# A nanobody against a Cro/C1-type helix-turn-helix domain

The starting design was a nanobody modelled with all three of its CDR loops against a Cro/C1-type helix-turn-helix domain from Eubacteriales. The structures and binding effects described here were all computed, not measured.

Target sequence: MGYKRNLKGLRVSKGFTQKEIAKLIHMSKVTYVKKENEKSSFTVYEALDLAKILGVSVESIFLGNK

Starting nanobody: QVQLQESGGGSVQAGGSLRLSCVASGSTSNINTMDWYRQAPGKQRELVAGIGYGGNKKYGDFVKGRFTISRDNAKNTVYLQMDSLKPEDTAVYYCAAIQLLGGPRTREYWGHGTQVTVSS

Folding the sequences together gives this model.
Amino acid sequence: MGYKRNLKGLRVSKGFTQKEIAKLIHMSKVTYVKKENEKSSFTVYEALDLAKILGVSVESIFLGNK
Amino acid sequence: QVQLQESGGGSVQAGGSLRLSCVASGSTSNINTMDWYRQAPGKQRELVAGIGYGGNKKYGDFVKGRFTISRDNAKNTVYLQMDSLKPEDTAVYYCAAIQLLGGPRTREYWGHGTQVTVSS
């Protein structure tokens, strides 16, 4: 599976709700939920913001952990 | 503490352009979003544009392509290029920033504002 499980796991482990992350990246909660569940794609800019908020690399989110 | 300092405001004729700058200083680690808001007398403060650390942008509906937000992360500076200005754009423009404090904890900072006046 793509990044869905890894992103959700990172978000939950860092203590964020979907609403909180969506607000921080100027996105509606509905849109964020779709993108977290791989129903639509993050733009590169959104992915960079997400990585900064979660305190990890983009690779860690989208390519998985080692 | 973070301090935000706006500059670049002033008076212009309708159709003119202005470029606003906002510099963050102090303990600026983990500044995430930097935004521009505006408030005209008797009106509610409204989002003009916002930009995330990674470059994701958002604009208020009234902007309609006339303004461009940009950011220099190395200088902790956000810019607002305002083109095709209209008298209705007359307002005090405020810089705001969100600092990440760990997990979902954040702190919000506001500048003192810069006046933009657009005459007919």

Residues are numbered sequentially along each chain, not by an antibody scheme, and every substitution belongs to the binder.

In CDR1, N32 hydrogen-bonded to the backbone of target L24, while T33 and D35 met target H26. CDR2 lay along the helix carrying target Y45, E46, D49 and K52. In CDR3, L100 rested against target L24 and I53, and P104 against the target loop at G15 and F16.

## Where CDR1 and CDR2 meet the helices

The first mutant, N32F with Y53W, was predicted to boost binding. F32 gave up the asparagine's hydrogen bond but nestled among target L24, I25, D49, K52 and I53, while W53 kept the tyrosine's contacts with target D49 and K52. Covering nonpolar surface with the phenyl ring was a plausible source of the gain, although neither substitution was tested alone. This became the current lead.

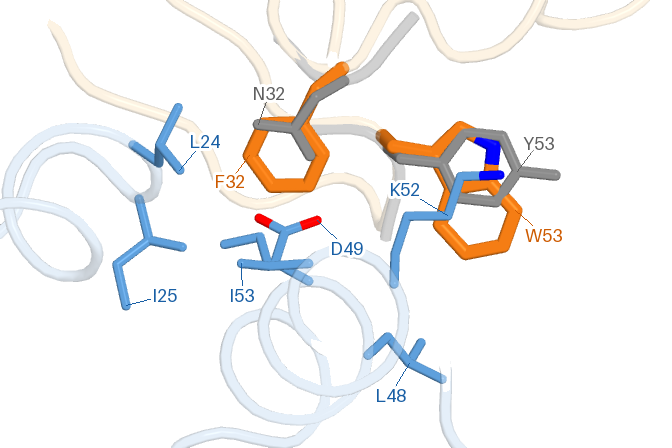
N32F and Y53W near target L24, I25, D49, K52 and I53, with old side chains gray, new ones orange and target residues blue. Only one of the repeated predictions is pictured each time, with dashes for its possible hydrogen bonds; the discussion ignores those that don't recur across predictions.

With G54S, predicted affinity rose again. Glycine had offered only a backbone hydrogen bond to target D49. Serine kept it, added hydrogen bonds to D49 and the backbone of target Y45, and touched Y45 and L48. Binder N56 lost its bond to the target I25 backbone, while I98 gained contact with target L24. Having a side chain to engage this helix apparently helped, and S54 was carried forward.

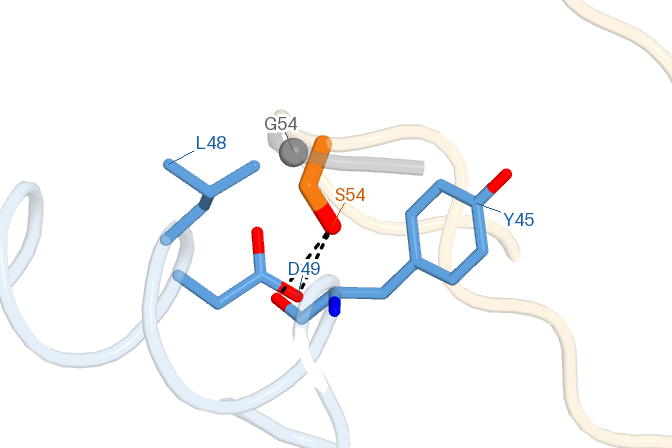
G54S beside target Y45, L48 and D49.

## CDR3 and its neighbouring loops

Combining I98N, L100K and G103R was computed to be strongly unfavorable. N98 moved from target L24 to K23, K100 reached target F16 and the I53 backbone, and R103 found no lasting partner. Binder F32 also lost touch with target I25 and D49. Added positive charge may have suited this lysine-rich surface poorly.

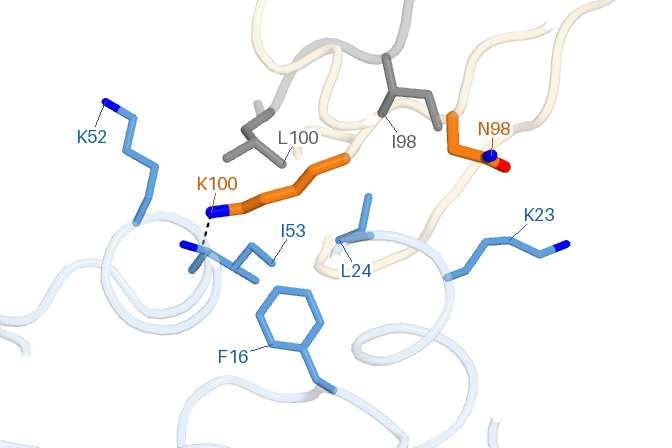
L100K and I98N with target F16, K23, L24, K52 and I53.

The mutant carrying I98F, L100W and P104Y came out far behind in the prediction. The old residues had lain against target L24, G15 and F16, but the new complex could not be modelled reliably. Crowding by the larger rings was possible, though no contacts could confirm it.

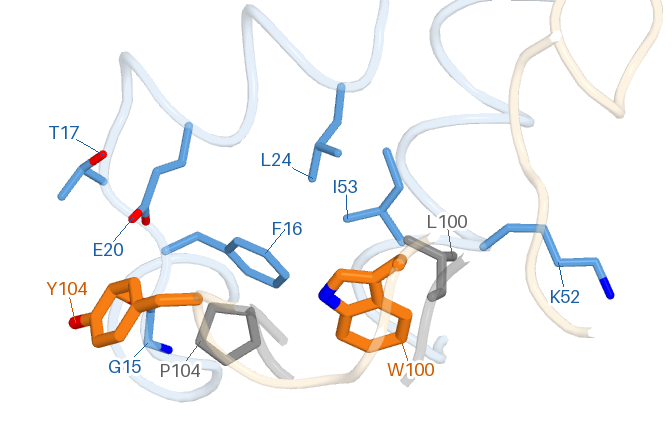
P104Y and L100W near target G15, F16, L24 and I53.

S54P together with L100K was predicted to diminish binding sharply, again with no trustworthy placement of the binder. Proline lacks both the hydroxyl and the backbone NH that serine could offer target D49, and lysine put a charge where leucine had met target L24. Either could have been responsible.

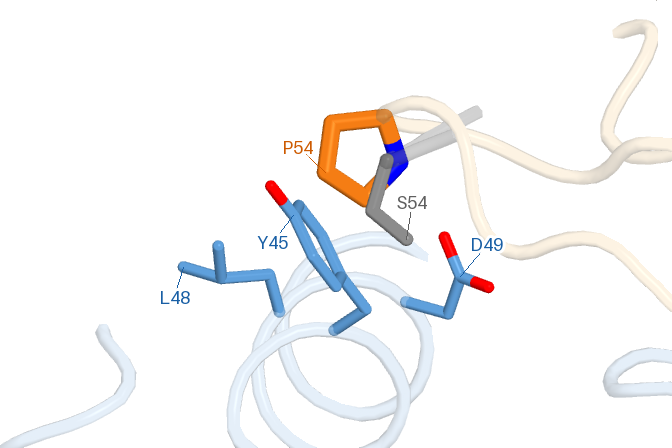
S54P beside target Y45, L48 and D49.

## Around target D49 and K52

Predicted affinity fell with F32H, W53F and S54G. The more polar H32 retained target D49 and I53 but lost L24, I25 and K52. F53 still touched target K52 but lost the backbone bond to D49, and G54 kept only its own backbone bond. New contacts from binder N56 apparently did not make up the difference.

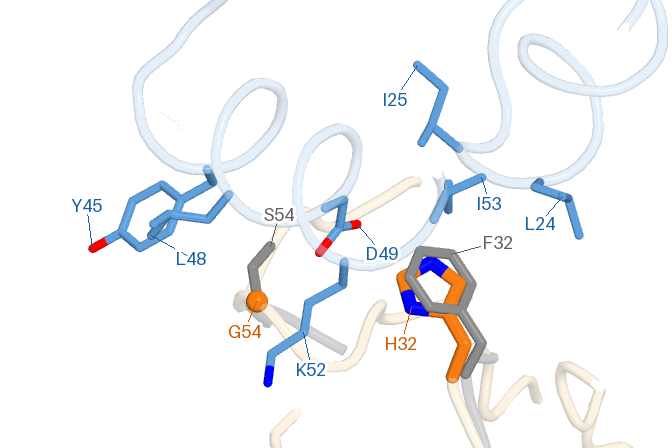
F32H and S54G among target L24, I25, Y45, D49 and I53.

Pairing F32W with P104E was computed to be highly unfavorable. No dependable arrangement emerged, leaving the cause uncertain. Tryptophan may have been too large for the space between target L24 and I53, or glutamate a poor replacement for proline against target F16.

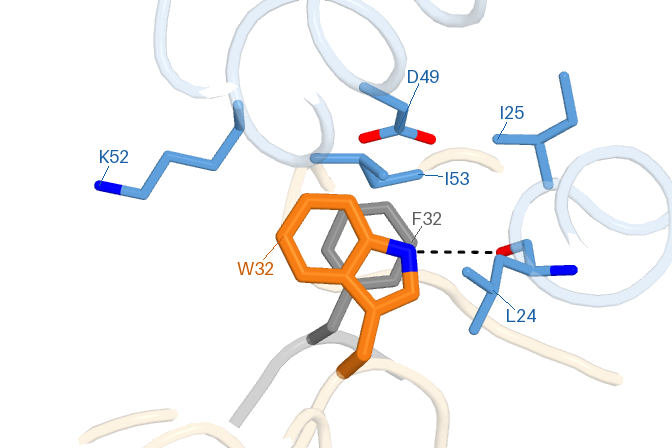
F32W with target L24, I25, D49, K52 and I53.

On its own, N30Y came out behind in the prediction. Asparagine had hydrogen-bonded to target K52, whereas tyrosine made no persistent contact. This suggested that the compact polar group was useful at the edge of the site.

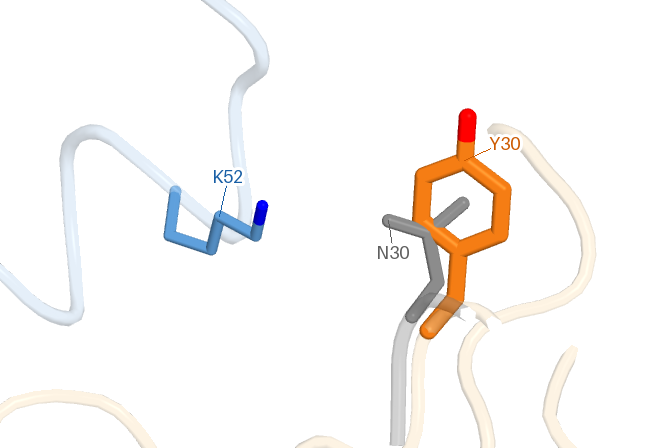
N30Y near target K52.

G52P, S54R and P104Y together lowered predicted affinity steeply. P52 reached target I25 and H26, and Y104 added a backbone bond to target K14. However, R54 lost serine's side-chain hydrogen bonds, binder T33 left target H26, and N56 left target Y45. The new contacts may have come at the cost of how CDR2 was seated.

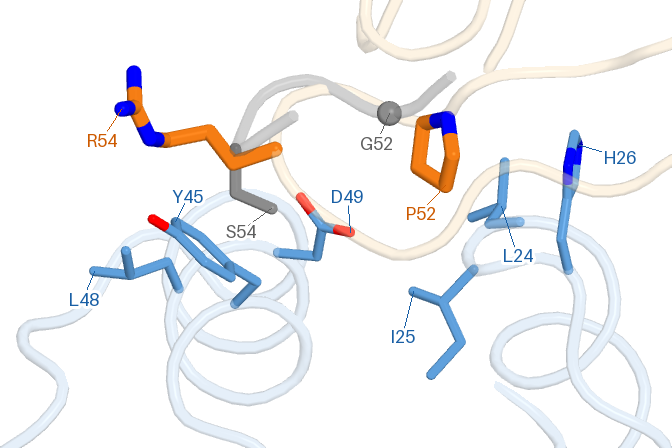
S54R and G52P with target I25, H26, Y45, L48 and D49.

W53F with N56T was predicted to diminish binding greatly. F53 again lacked the backbone bond to target D49. T56 bonded to D49 instead of touching target Y45, and binder S54 also stopped resting against Y45. Losing cover of that ring was one possible explanation.

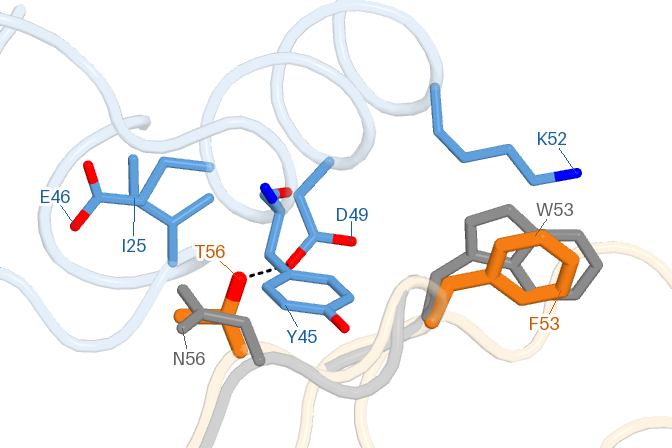
N56T and W53F near target Y45, E46, D49 and K52.

## Target H26 and the adjoining surfaces

The mutant with D35Y and P104N fell far behind in the prediction. Aspartate had hydrogen-bonded to target H26, which tyrosine only grazed. N104 preserved contact with target G15 and F16 and added a bond to the G15 backbone. The lost histidine bond was a plausible cause, but removing the rigid proline could also have mattered.

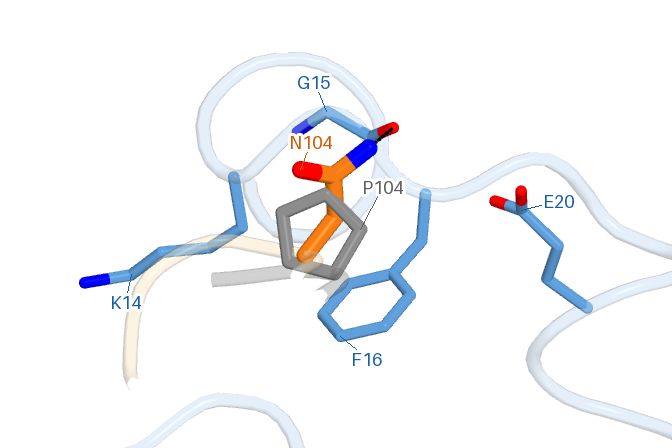
P104N beside target K14, G15, F16 and E20.

Predicted affinity dropped a long way with N30T, F32Y and S54A, and the binder's position became too uncertain to interpret. Chemically, these substitutions altered the partner of target K52, put a hydroxyl into a largely nonpolar patch, and removed another beside target D49.

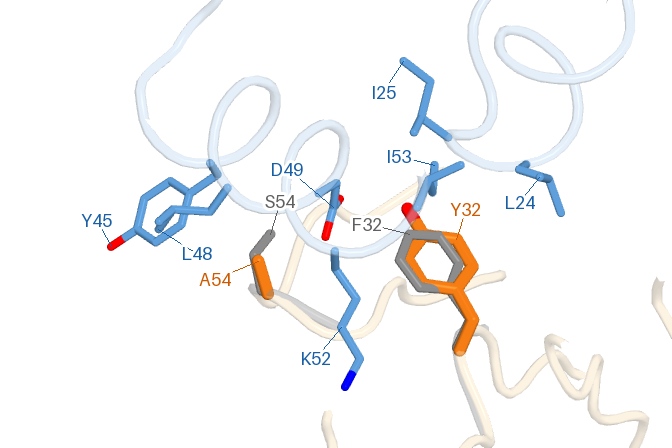
F32Y and S54A with target L24, I25, Y45, D49 and I53.

S54M left predicted binding about unchanged. Methionine lost serine's side-chain hydrogen bonds but kept the backbone bond and lay against target L48 and D49. Binder N56 regained the target I25 backbone and touched E46, while T33 reached target L24, although F32 lost I25. Nonpolar contact and small rearrangements seemingly compensated for the hydroxyl. The current lead kept serine.

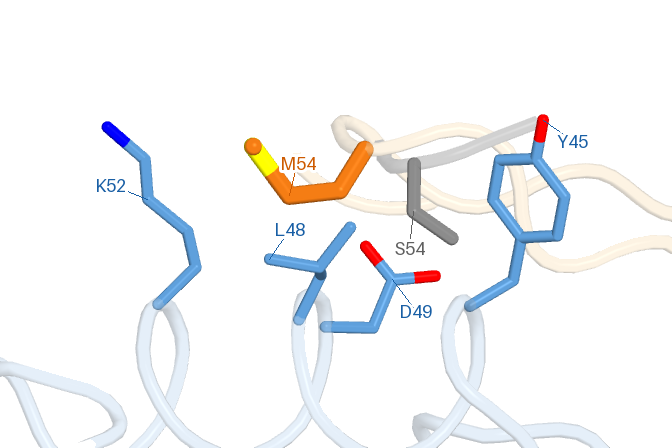
S54M beside target Y45, L48, D49 and K52.

The combination of T33S, G52A and I98V was computed to be favorable. S33 no longer held target H26, V98 only brushed target L24, and A52, like glycine, scarcely met target D49. The gains appeared elsewhere: binder framework residue L47 reached target H26, and salt bridges formed from binder K58 to target E46 and from binder E108 to target K23. Trimming side chains may have let the nanobody settle differently, though no single substitution could be credited. This mutant became the current lead.

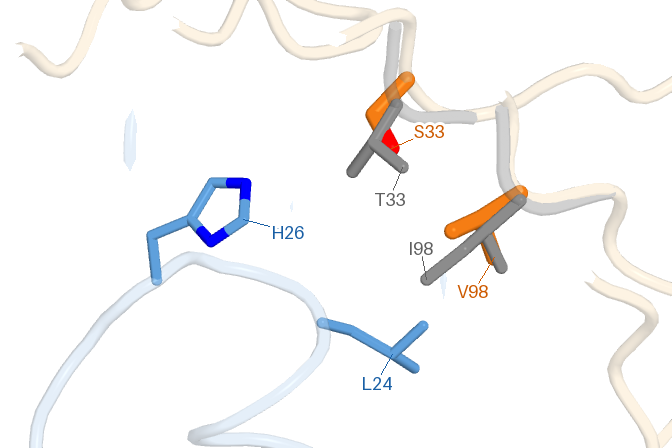
T33S and I98V near target L24 and H26.

## The hydrophobic centre and its charged rim

N56Y, L100F and G103K were together predicted to diminish binding severely. Y56 still touched target Y45, and F100 met target L24 and I53, whereas leucine in the current lead had touched K52. K103 brought a positive charge close to target K14, where glycine had made little contact. That repulsion probably contributed, along with the loss of binder S54's bond to the target Y45 backbone.

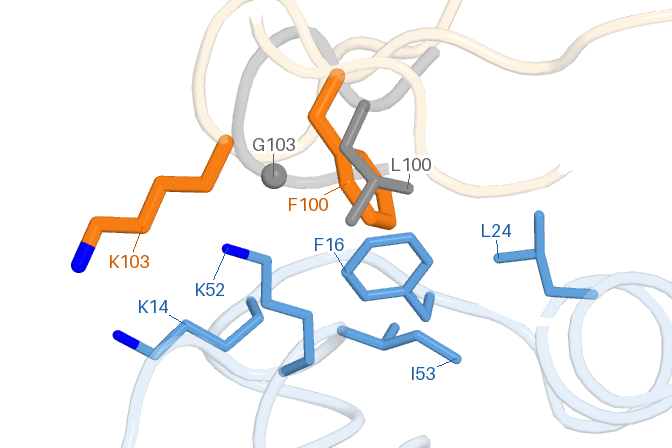
L100F and G103K with target K14, F16, L24, K52 and I53.

F32L with S54G came out far behind in the prediction. Leucine kept target L24, K52 and I53 but missed I25 and D49, while glycine surrendered target Y45 and L48. Binder A52 gained contact with target H26, but D35 and L47 no longer lay against it. The smaller residues seemed to fill the centre less well.

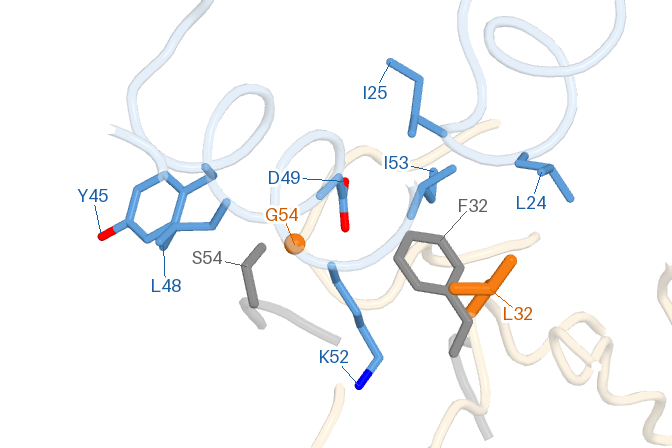
F32L and S54G among target L24, I25, Y45, L48 and D49.

Predicted affinity fell with A52G, K58R and E108D. Position 52 remained marginal to the interface. R58 bonded to the target H26 backbone but lost the salt bridge to E46, and the shorter D108 no longer reached target K23. Preserving charge had not preserved the pairings, suggesting that length and geometry mattered.

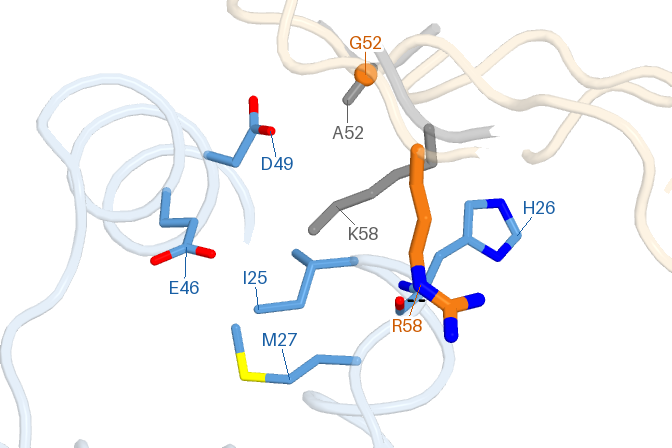
K58R and A52G near target I25, H26, E46 and D49.

P104I was computed to be unfavorable. Isoleucine touched target G15 and F16 as proline had, but the salt bridge from binder E108 to target K23 disappeared. Proline may have held CDR3 in a shape that supported this more distant contact.

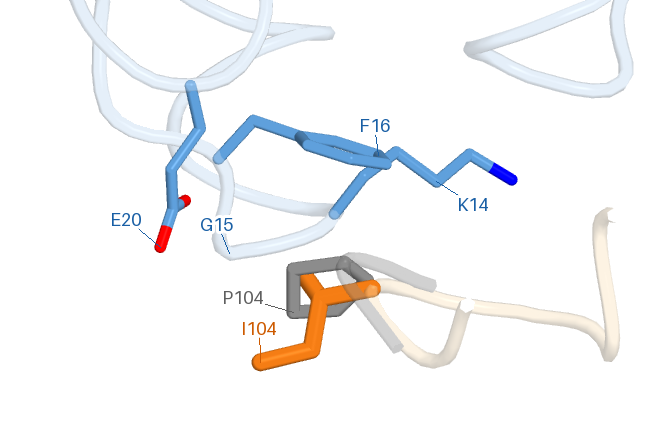
P104I beside target K14, G15, F16 and E20.

## The whole interface

The best design overall carried N32F, T33S, G52A, Y53W, G54S and I98V. It came out far ahead of the start in the prediction, with a confidently modelled interface.

Final nanobody: QVQLQESGGGSVQAGGSLRLSCVASGSTSNIFSMDWYRQAPGKQRELVAGIAWSGNKKYGDFVKGRFTISRDNAKNTVYLQMDSLKPEDTAVYYCAAVQLLGGPRTREYWGHGTQVTVSS

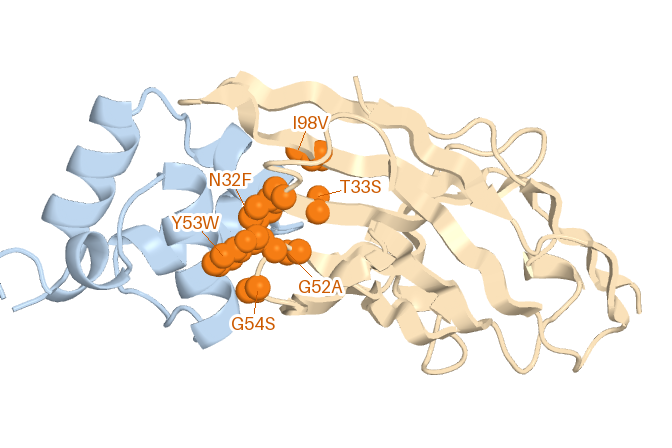
The final complex, with the target pale blue, the binder pale orange and side chains that differ from the start shown as orange spheres.

## What this target wants

The predictions favored phenylalanine at binder position 32, covering target L24, I25 and I53, with W53 against target L48 and K52. Position 54 did best with a side chain engaging the helix at target L48 and D49, either hydrogen-bonding serine or, about equally, methionine. Small residues at 33, 52 and 98 were favored as a group.

Around that centre, the predictions favored compact polar residues, with N30 for target K52, D35 for target H26 and N56 beside target Y45. They also favored nonpolar L47 against target H26, L100 against target K52, and rigid P104 at target G15 and F16. Binder K58 and E108 supplied opposite charges with the reach to meet target E46 and K23.

The predictions argued against tyrosine at 30, isoleucine at 104 and a return to glycine at 54. More tentatively, because these substitutions came in combinations, they disfavored replacing F32 or W53, shortening E108, and adding bulky rings or positive charge to CDR3, especially near target K14.